The target was the regulator of competence-specific genes from Chitinophaga.

Target sequence: MNEEQLISWVRKCMQPIGPISTRPVMQGQAIYLEGVLFAYAAGEQLWFRTDDESDLVWDAAGSEWLRGTKKDGSATYEPYRSAPESAYTDEKEMRKWAKQGMAAGRRGKKN

Starting nanobody, numbered sequentially along the chain: DVQLVESGGGLVQAGGSLRLSCAASGFTVSDYNMYWGRQAPGKGREWVSGISKSGSTTAYASSVKGRFTISRDNAKNTLYLQMNNLKPEDTALYYCARRIEYREVEYEDDLYHWGQGTQVTVSS

This is the structural model for those sequences.
Amino acid sequence: MNEEQLISWVRKCMQPIGPISTRPVMQGQAIYLEGVLFAYAAGEQLWFRTDDESDLVWDAAGSEWLRGTKKDGSATYEPYRSAPESAYTDEKEMRKWAKQGMAAGRRGKKN
Amino acid sequence: DVQLVESGGGLVQAGGSLRLSCAASGFTVSDYNMYWGRQAPGKGREWVSGISKSGSTTAYASSVKGRFTISRDNAKNTLYLQMNNLKPEDTALYYCARRIEYREVEYEDDLYHWGQGTQVTVSS
């Protein structure tokens, strides 16, 4: 699935919950529901927003961390987790994981 | 200054039980997500279980769910893993770990501060 197909898939799966919006970013598309950033689509992969509260759920699923790079070439880990494979093929699984990203997004750092 | 010391490992027959302990010093366990991992001979380190810093969320790898229970005692600054119905495939060196909040690391294992481990051997 390319990036556009992934966004269409997310939009379809999330329809019972609400309309999503997207914004282009340097490496893909940021995905929002109700003004809350909850996911990225980058290339052929989905990444969901995480925080300390939700990390255990992603850890149990074997999800990877989204990696970034600083100016000096050193690596960083961004607060996003790879979508489990079932999220790409099952609408209920997609909504389950998207709700985790939404909850983390609503908790936010300060918010 | 941060130390994690695991204990309670040993040799046990299949179907048996063990309780692992992880005594923490240099930090307060309730300030961090805490974890158990394991490494079987010839394999990479595997995530086993975790407990959130709030204590409200616990999670388990599918291979141990229903058999293992993570818990902690904040007054003793200690993490536990109760392991029941042990199987030979549970044989491994078991580690406790603290999640590091700092996200500027090169490798995923560096997101954790690991203990030295305690050996669990399950005979058939």
């Amino acid at each position: 699935m390319n990036e556009e197909q992934l966004i269409s898939w997310v939009r379809k799966c999330m329809q019972p919950i609400g309309p999503i919006s997207t914004r282009p970013v340097m490496q893909g598309q940021a995905i929002y529901l109700e003004g809350v950033l909850f996911a990225y689509a980058a290339g052929e992969q989905l990444w969901f927003r995480t925080d300390d509260e939700s990390d255990l759920v992603w850890d149990a699923a074997g999800s990877e961390w989204l990696r970034g790079t600083k100016k000096d070439g050193s690596a960083t880990y961004e607060p996003y987790r790879s979508a489990p494979e079932s999220a790409y093929t099952d609408e209920k699984e997609m909504r389950k994981w998207a709700k985790q990203g939404m909850a983390a997004g609503r908790r936010g750092k300060k918010n | 200054d941060v130390q994690l010391v695991e204990s309670g490992g040993g040799l046990v027959q299949a179907g048996g039980s063990l309780r692992l302990s992880c005594a923490a010093s240099g930090f307060t366990v309730s300030d961090y997500n805490m974890y158990w991992g394991r490494q079987a001979p010839g394999k990479g380190r595997e995530w086993v279980s975790g407990i959130s810093k709030s204590g409200s969320t616990t999670a388990y790898a599918s291979s141990v769910k229903g058999r293992f229970t993570i818990s902690r005692d904040n007054a003793k600054n200690t993490l536990y893993l109760q392991m029941n119905n042990l199987k030979p495939e549970d044989t491994a060196l078991y580690y406790c770990a603290r999640r590091i909040e700092y996200r500027e690391v090169e490798y995923e294992d560096d997101l954790y501060h690991w203990g030295q481990g305690t050996q669990v051997t399950v005979s058939s």

All structures, and the direction of every change in binding, came from computation and were not measured.

## Candidate 1: A59M

We began with A59M in the binder's CDR2, and predicted binding was essentially unchanged. Methionine rested against the target's Leu56, just as alanine had. Elsewhere, binder Trp47 lost contact with target Asp59, and the backbone of binder Glu108 lost its hydrogen bond to target Tyr77. The starting design stayed in place.

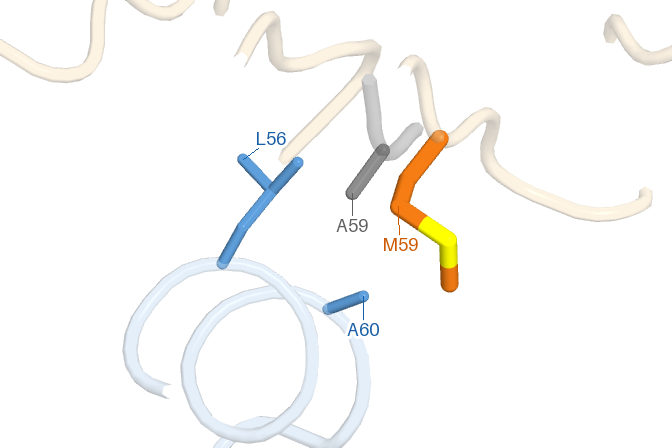
A59M is shown with the old side chain in gray, the new one in orange, and target Leu56 and Ala60 in blue. The close-ups each come from a single predicted structure, whose polar contacts are dashed; the text counts only contacts that most of the models share.

## Candidate 2: N33K

N33K, in CDR1, was expected to reduce affinity. The binder's Asn33 had made a hydrogen bond to the backbone of target Asp52, while the lysine variant could not be placed reliably. A positive charge might seem suited to an acidic neighbor, but this backbone contact probably depended on asparagine's short reach.

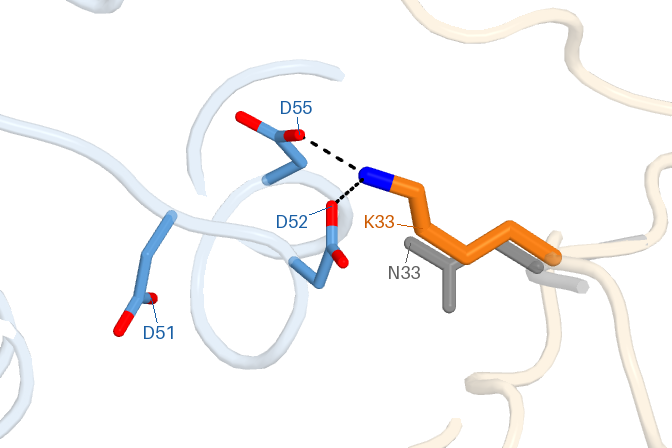
N33K is shown beside target Asp51, Asp52 and Asp55.

## Candidate 3: R99Q

With R99Q in CDR3, predicted binding was weaker. The binder's Arg99 had formed salt bridges with target Asp55 and Asp59 and leaned on Trp65, although it also lay near the target's like-charged Arg81. The variant gave no dependable structure, but losing the attraction to the aspartates plausibly outweighed any relief from repulsion.

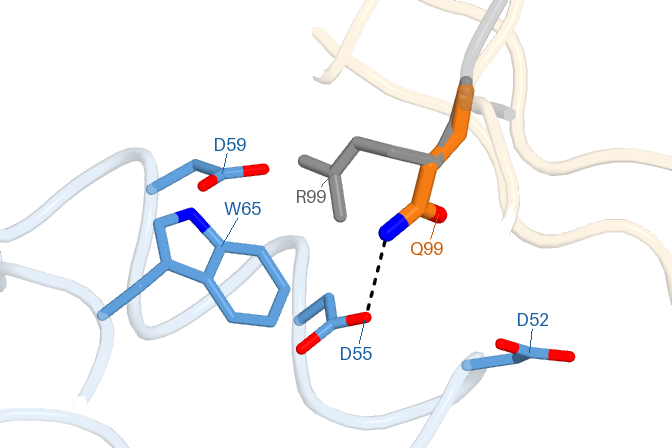
R99Q appears among target Asp52, Asp55, Asp59 and Trp65.

## Candidate 4: R103F

R103F, also in CDR3, was expected to enhance affinity. Arginine had only grazed target Tyr77, and phenylalanine made no consistent contact in this model, so the contacts did not explain the gain. This candidate became the best design so far, and Phe103 was carried forward.

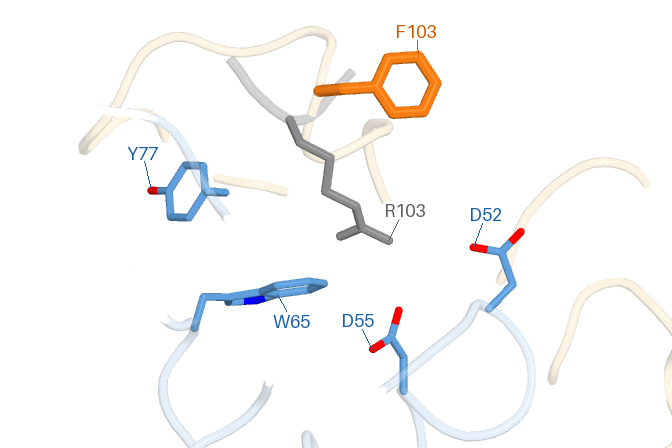
R103F is drawn with target Asp52, Asp55, Trp65 and Tyr77.

## Candidate 5: A59M

A59M returned, now alongside Phe103, and was disfavored by the calculation. The small binder alanine had sat against target Leu56, and no trustworthy arrangement emerged for methionine. The differing results for the same mutation suggested that its effect depended on the rest of the binder.

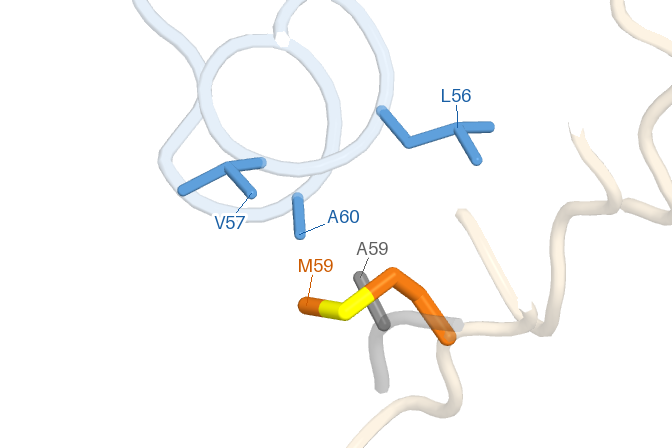
A59M is seen near target Leu56, Val57 and Ala60.

## Candidate 6: Y102M

Predicted binding was reduced by Y102M in CDR3. The binder's Tyr102 had no lasting contact with the target, and the methionine variant's placement was uncertain. No identifiable lost interaction accounted for the result, and tyrosine stayed.

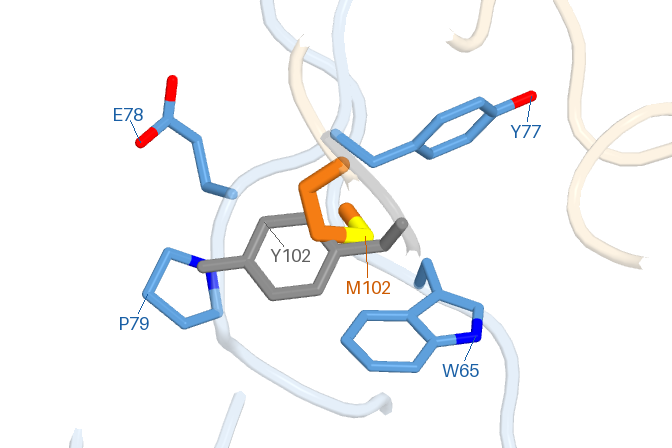
Y102M is shown with target Trp65, Tyr77, Glu78 and Pro79.

## Candidate 7: N33F

The N33F candidate was expected to be a much weaker binder than the best design so far. Phenylalanine's side chain could not replace the hydrogen bond from binder Asn33 to the backbone of target Asp52. No reliable structure was obtained, but a bulky nonpolar ring seemed a poor match for this acidic patch.

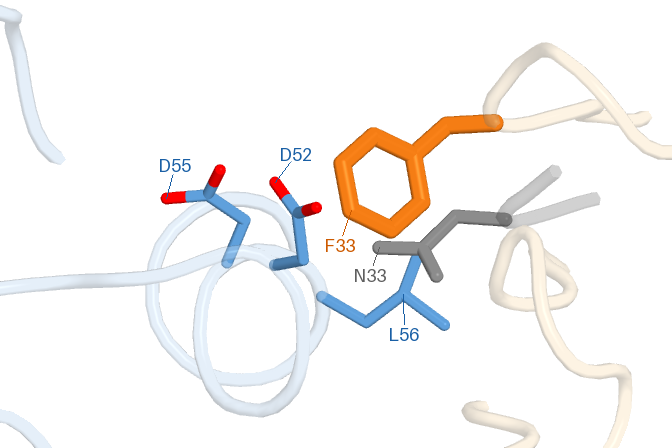
N33F appears next to target Asp52, Asp55 and Leu56.

## Candidate 8: N33D

N33D was strongly disfavored by the calculation. Aspartate kept asparagine's size but lacked the amide that could donate a hydrogen bond to the backbone of target Asp52, and it added negative charge near acidic residues. Its placement was unresolved. Together, the lysine, phenylalanine and aspartate results suggested that binder position 33 needed a compact, neutral donor.

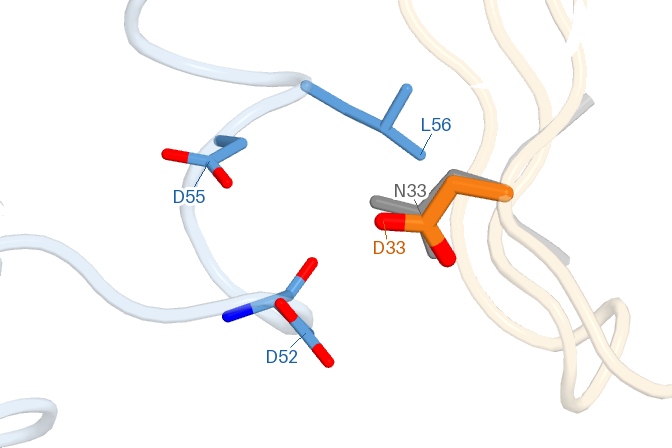
N33D is drawn beside target Asp52, Asp55 and Leu56.

## Candidate 9: R99Y

With R99Y, predicted binding was far weaker. In the best design so far, binder Arg99 paired with target Asp55 and lay against target Trp65. The tyrosine variant could not be positioned with confidence. A ring might in principle have stacked on the tryptophan, but it offered no positive charge for the aspartate.

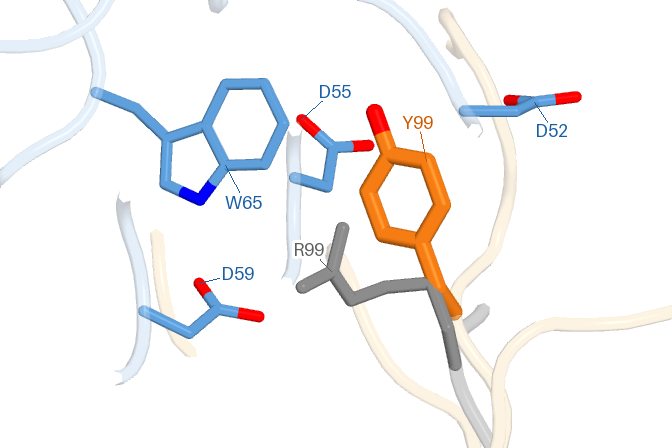
R99Y is seen among target Asp52, Asp55, Asp59 and Trp65.

## Candidate 10: S54H

S54H, in CDR2, was expected to reduce affinity. The binder's Ser54 had not engaged the target consistently, and the histidine variant yielded no clear binding geometry. The contacts left the cause open, and serine was retained.

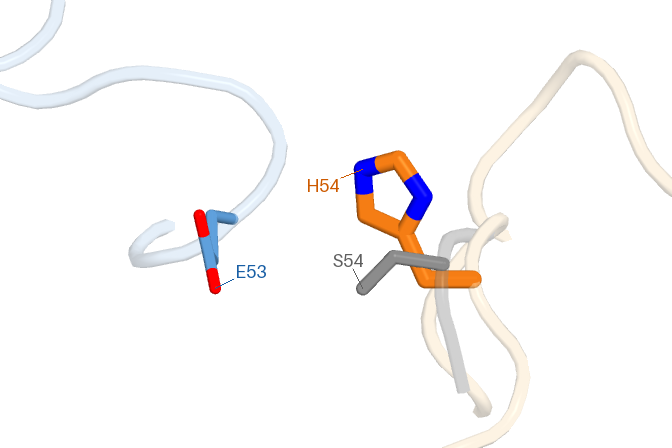
S54H is shown near target Glu53.

## Candidate 11: Y107I

The calculation disfavored Y107I in CDR3. The binder's Tyr107 had only brushed target Tyr77, so there was little direct contact to lose. Isoleucine, which branches close to the backbone, may have suited the loop poorly, though there was no dependable structure to support that idea.

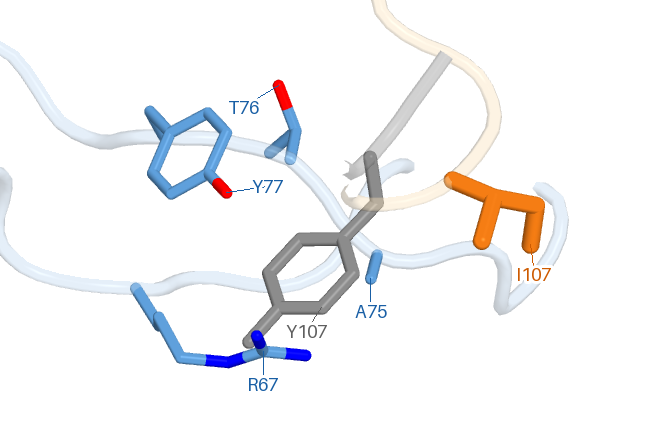
Y107I appears with target Arg67, Ala75, Thr76 and Tyr77.

## Candidate 12: R99Q

R99Q was tried again, this time with Phe103 present, and predicted binding was sharply reduced. Neutral glutamine could not reproduce arginine's salt bridge to target Asp55, and it had less surface to offer target Trp65. The variant's placement was again uncertain, but every replacement here pointed toward a need for a long, positively charged side chain.

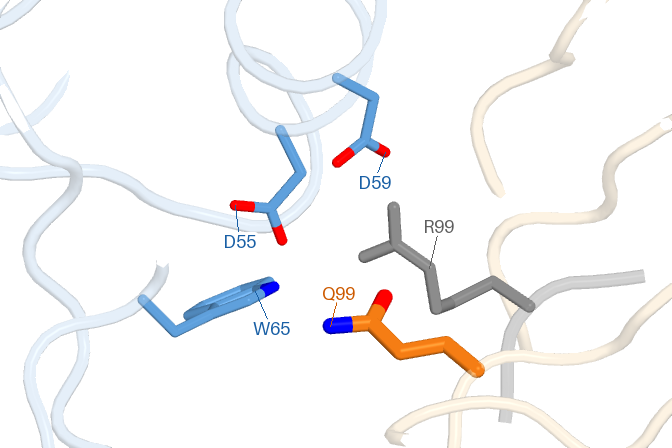
R99Q is drawn near target Asp55, Asp59 and Trp65.

## Candidate 13: G50L

G50L, in CDR2, was expected to reduce affinity greatly. The binder's Gly50 had made only glancing contact with target Leu56, and the leucine variant had no convincing bound arrangement. Adding leucine near another leucine might have extended the hydrophobic contact, but the result suggested there was too little room for it.

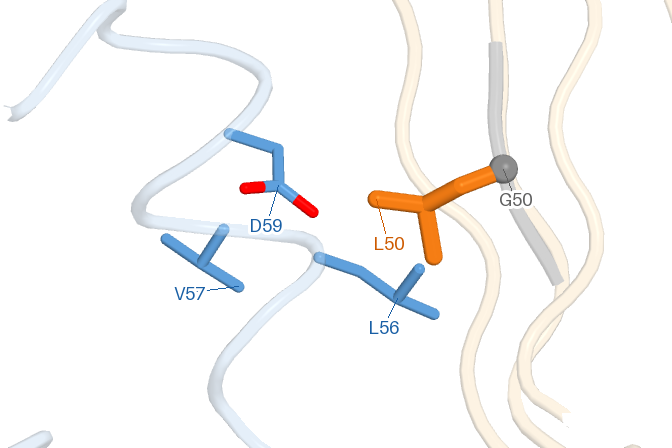
G50L is overlaid on the earlier design's pose, with target Leu56, Val57 and Asp59.

## Candidate 14: Y102I

The Y102I candidate was expected to be a weaker binder. Tyrosine had no steady partner on the target, and the isoleucine variant could not be placed reliably, so the contacts again gave no explanation. As with methionine, an aliphatic replacement was not carried forward.

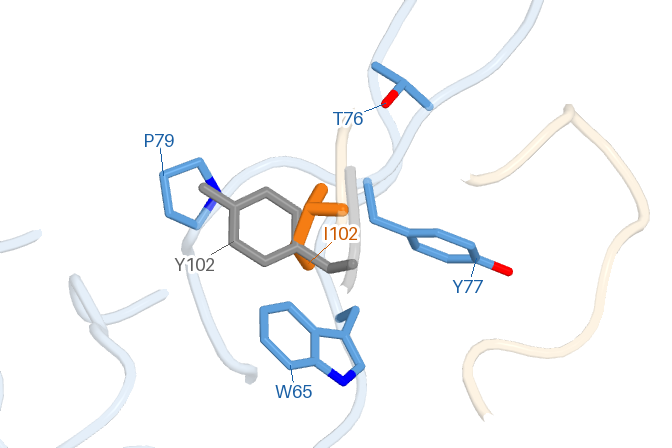
Y102I is seen with target Trp65, Thr76, Tyr77 and Pro79.

## Candidate 15: Y107S

With Y107S, predicted binding was improved. Serine, like tyrosine, scarcely reached target Tyr77, but new hydrogen bonds appeared elsewhere: from binder Glu108 to the backbone of target Trp65, and from binder Tyr112 to that same tryptophan. A small polar residue may have let CDR3 settle in a way that tyrosine and isoleucine did not. Ser107 joined Phe103 in the best design so far.

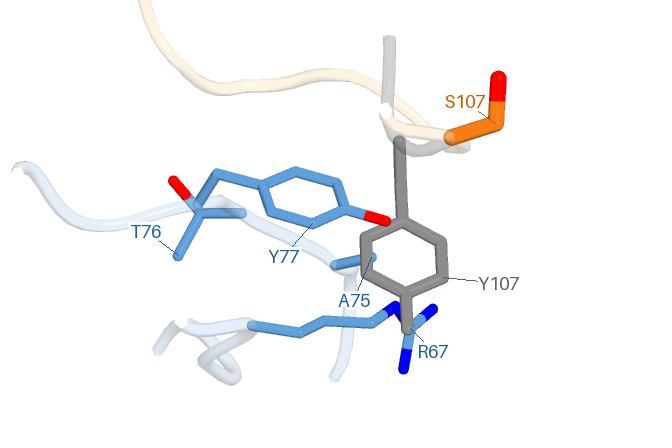
Y107S is shown beside target Arg67, Ala75, Thr76 and Tyr77.

## Candidate 16: A59M

Added to the design carrying Phe103 and Ser107, A59M was strongly disfavored by the calculation. Methionine pressed against target Leu56 and Ala60, which alanine had only skimmed, and binder Tyr35 gained packing and a hydrogen bond with target Asp59. However, the backbone of binder Phe103 lost its hydrogen bond to target Thr76. A closer local fit may have come at CDR3's expense, though the contacts hardly explained so large a penalty.

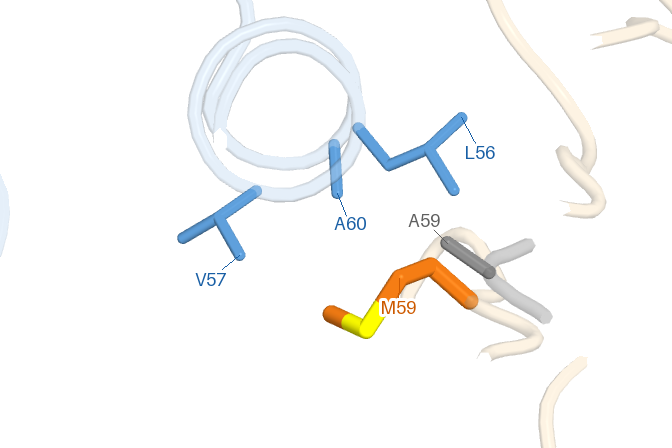
A59M appears alongside target Leu56, Val57 and Ala60.

## Candidate 17: L111P

L111P, in CDR3, made predicted binding much weaker. Proline still touched target Trp65 and Tyr77, as leucine had, but the binder shifted. Its Tyr35 gained a hydrogen bond and packing with target Asp59, and its Lys53 settled against target Asp52. Meanwhile, binder Phe103 came away from both target aromatic residues and lost its backbone-to-backbone hydrogen bond with Tyr77. Proline's constrained backbone probably disturbed the loop, and leucine stayed.

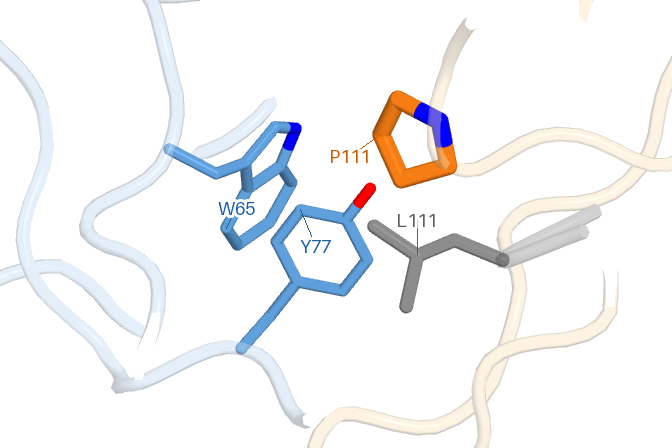
L111P is drawn with target Trp65 and Tyr77.

## Candidate 18: I51R

After I51R in CDR2, predicted binding was about the same. Both isoleucine and arginine made only marginal contact with target Leu56, which may be why so different a side chain was tolerated. Binder Tyr35 gained a hydrogen bond to target Asp59, but the mutation was not kept.

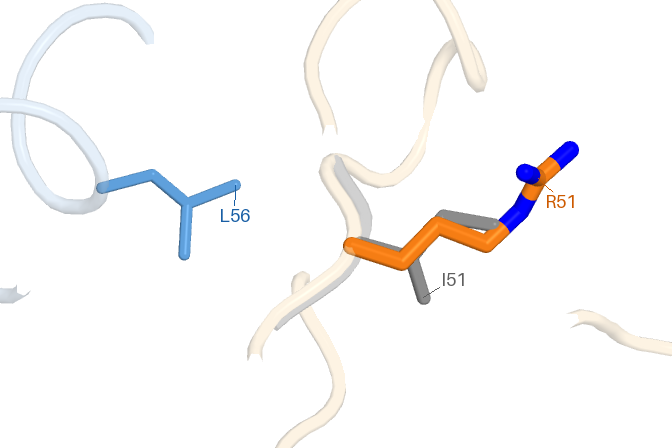
I51R is shown near target Leu56.

## Candidate 19: Y102G

Y102G was expected to enhance affinity greatly. Neither tyrosine nor glycine held a steady contact with the target, but binder Glu104 gained a salt bridge to target Lys70, and binder Tyr35 regained its hydrogen bond to target Asp59. Glycine's flexibility may have allowed a loop shape less accessible to tyrosine, methionine or isoleucine, although the latter two were tried before Ser107 was present. Gly102 was kept.

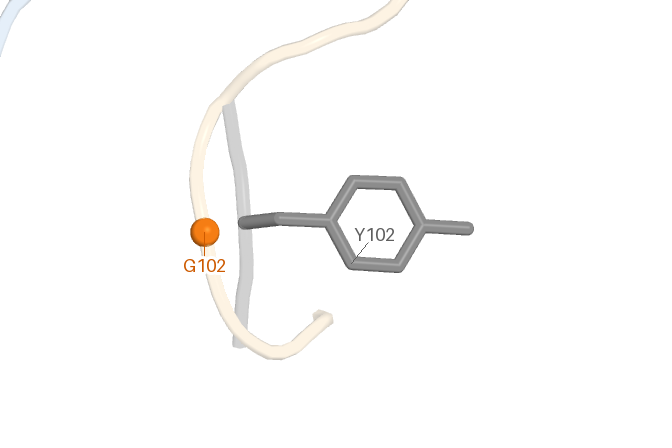
Y102G is shown with no target residue close enough to be drawn.

## The overall best design

Candidate 19 was the best overall, combining Y102G, R103F and Y107S. Its predicted binding was far stronger than that of the starting design, and its interface was modelled with confidence.

Final sequence: DVQLVESGGGLVQAGGSLRLSCAASGFTVSDYNMYWGRQAPGKGREWVSGISKSGSTTAYASSVKGRFTISRDNAKNTLYLQMNNLKPEDTALYYCARRIEGFEVESEDDLYHWGQGTQVTVSS

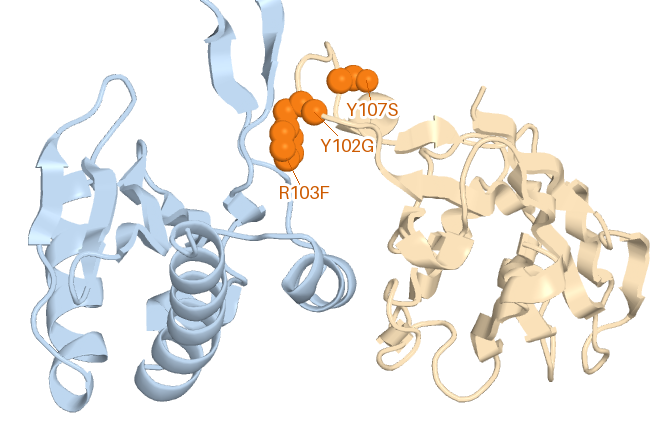
The whole final complex is shown with the target in pale blue, the binder in pale orange, and the side chains that differ from the start as orange spheres.

## What the predictions favored

Along the target's acidic helix, the predictions favored a compact hydrogen-bond donor at binder position 33 and arginine at position 99. Arg99 retained only its contact with target Trp65 in the final model, so its earlier salt bridges may not have been its whole contribution. Binder Lys53 supplied a positive partner for target Asp52. The binder's aromatic Tyr35 and Trp47, together with Thr57, covered target Leu56, Asp59 and Ala60, although neither they nor Lys53 were varied.

Around the target's Trp65 and Tyr77, the favored design placed hydrophobic side chains at binder positions 103, 105 and 111. Phe103, initially without a steady partner, ended up against both rings as well as target Glu78 and Pro79, with backbone hydrogen bonds to Thr76 and Tyr77. Binder Glu108 and Tyr112 added hydrogen bonds on this patch, Glu104 paired with target Lys70, and the backbone of binder Glu106 bonded to target Arg67.

The predictions disfavored the replacements tried for binder Asn33 and Arg99, added bulk at positions 50, 54 and 59, proline at 111, and large aliphatic residues at 102 or 107. They favored glycine at 102 and serine at 107, small residues that made little contact themselves but appeared to help the rest of CDR3 meet the target.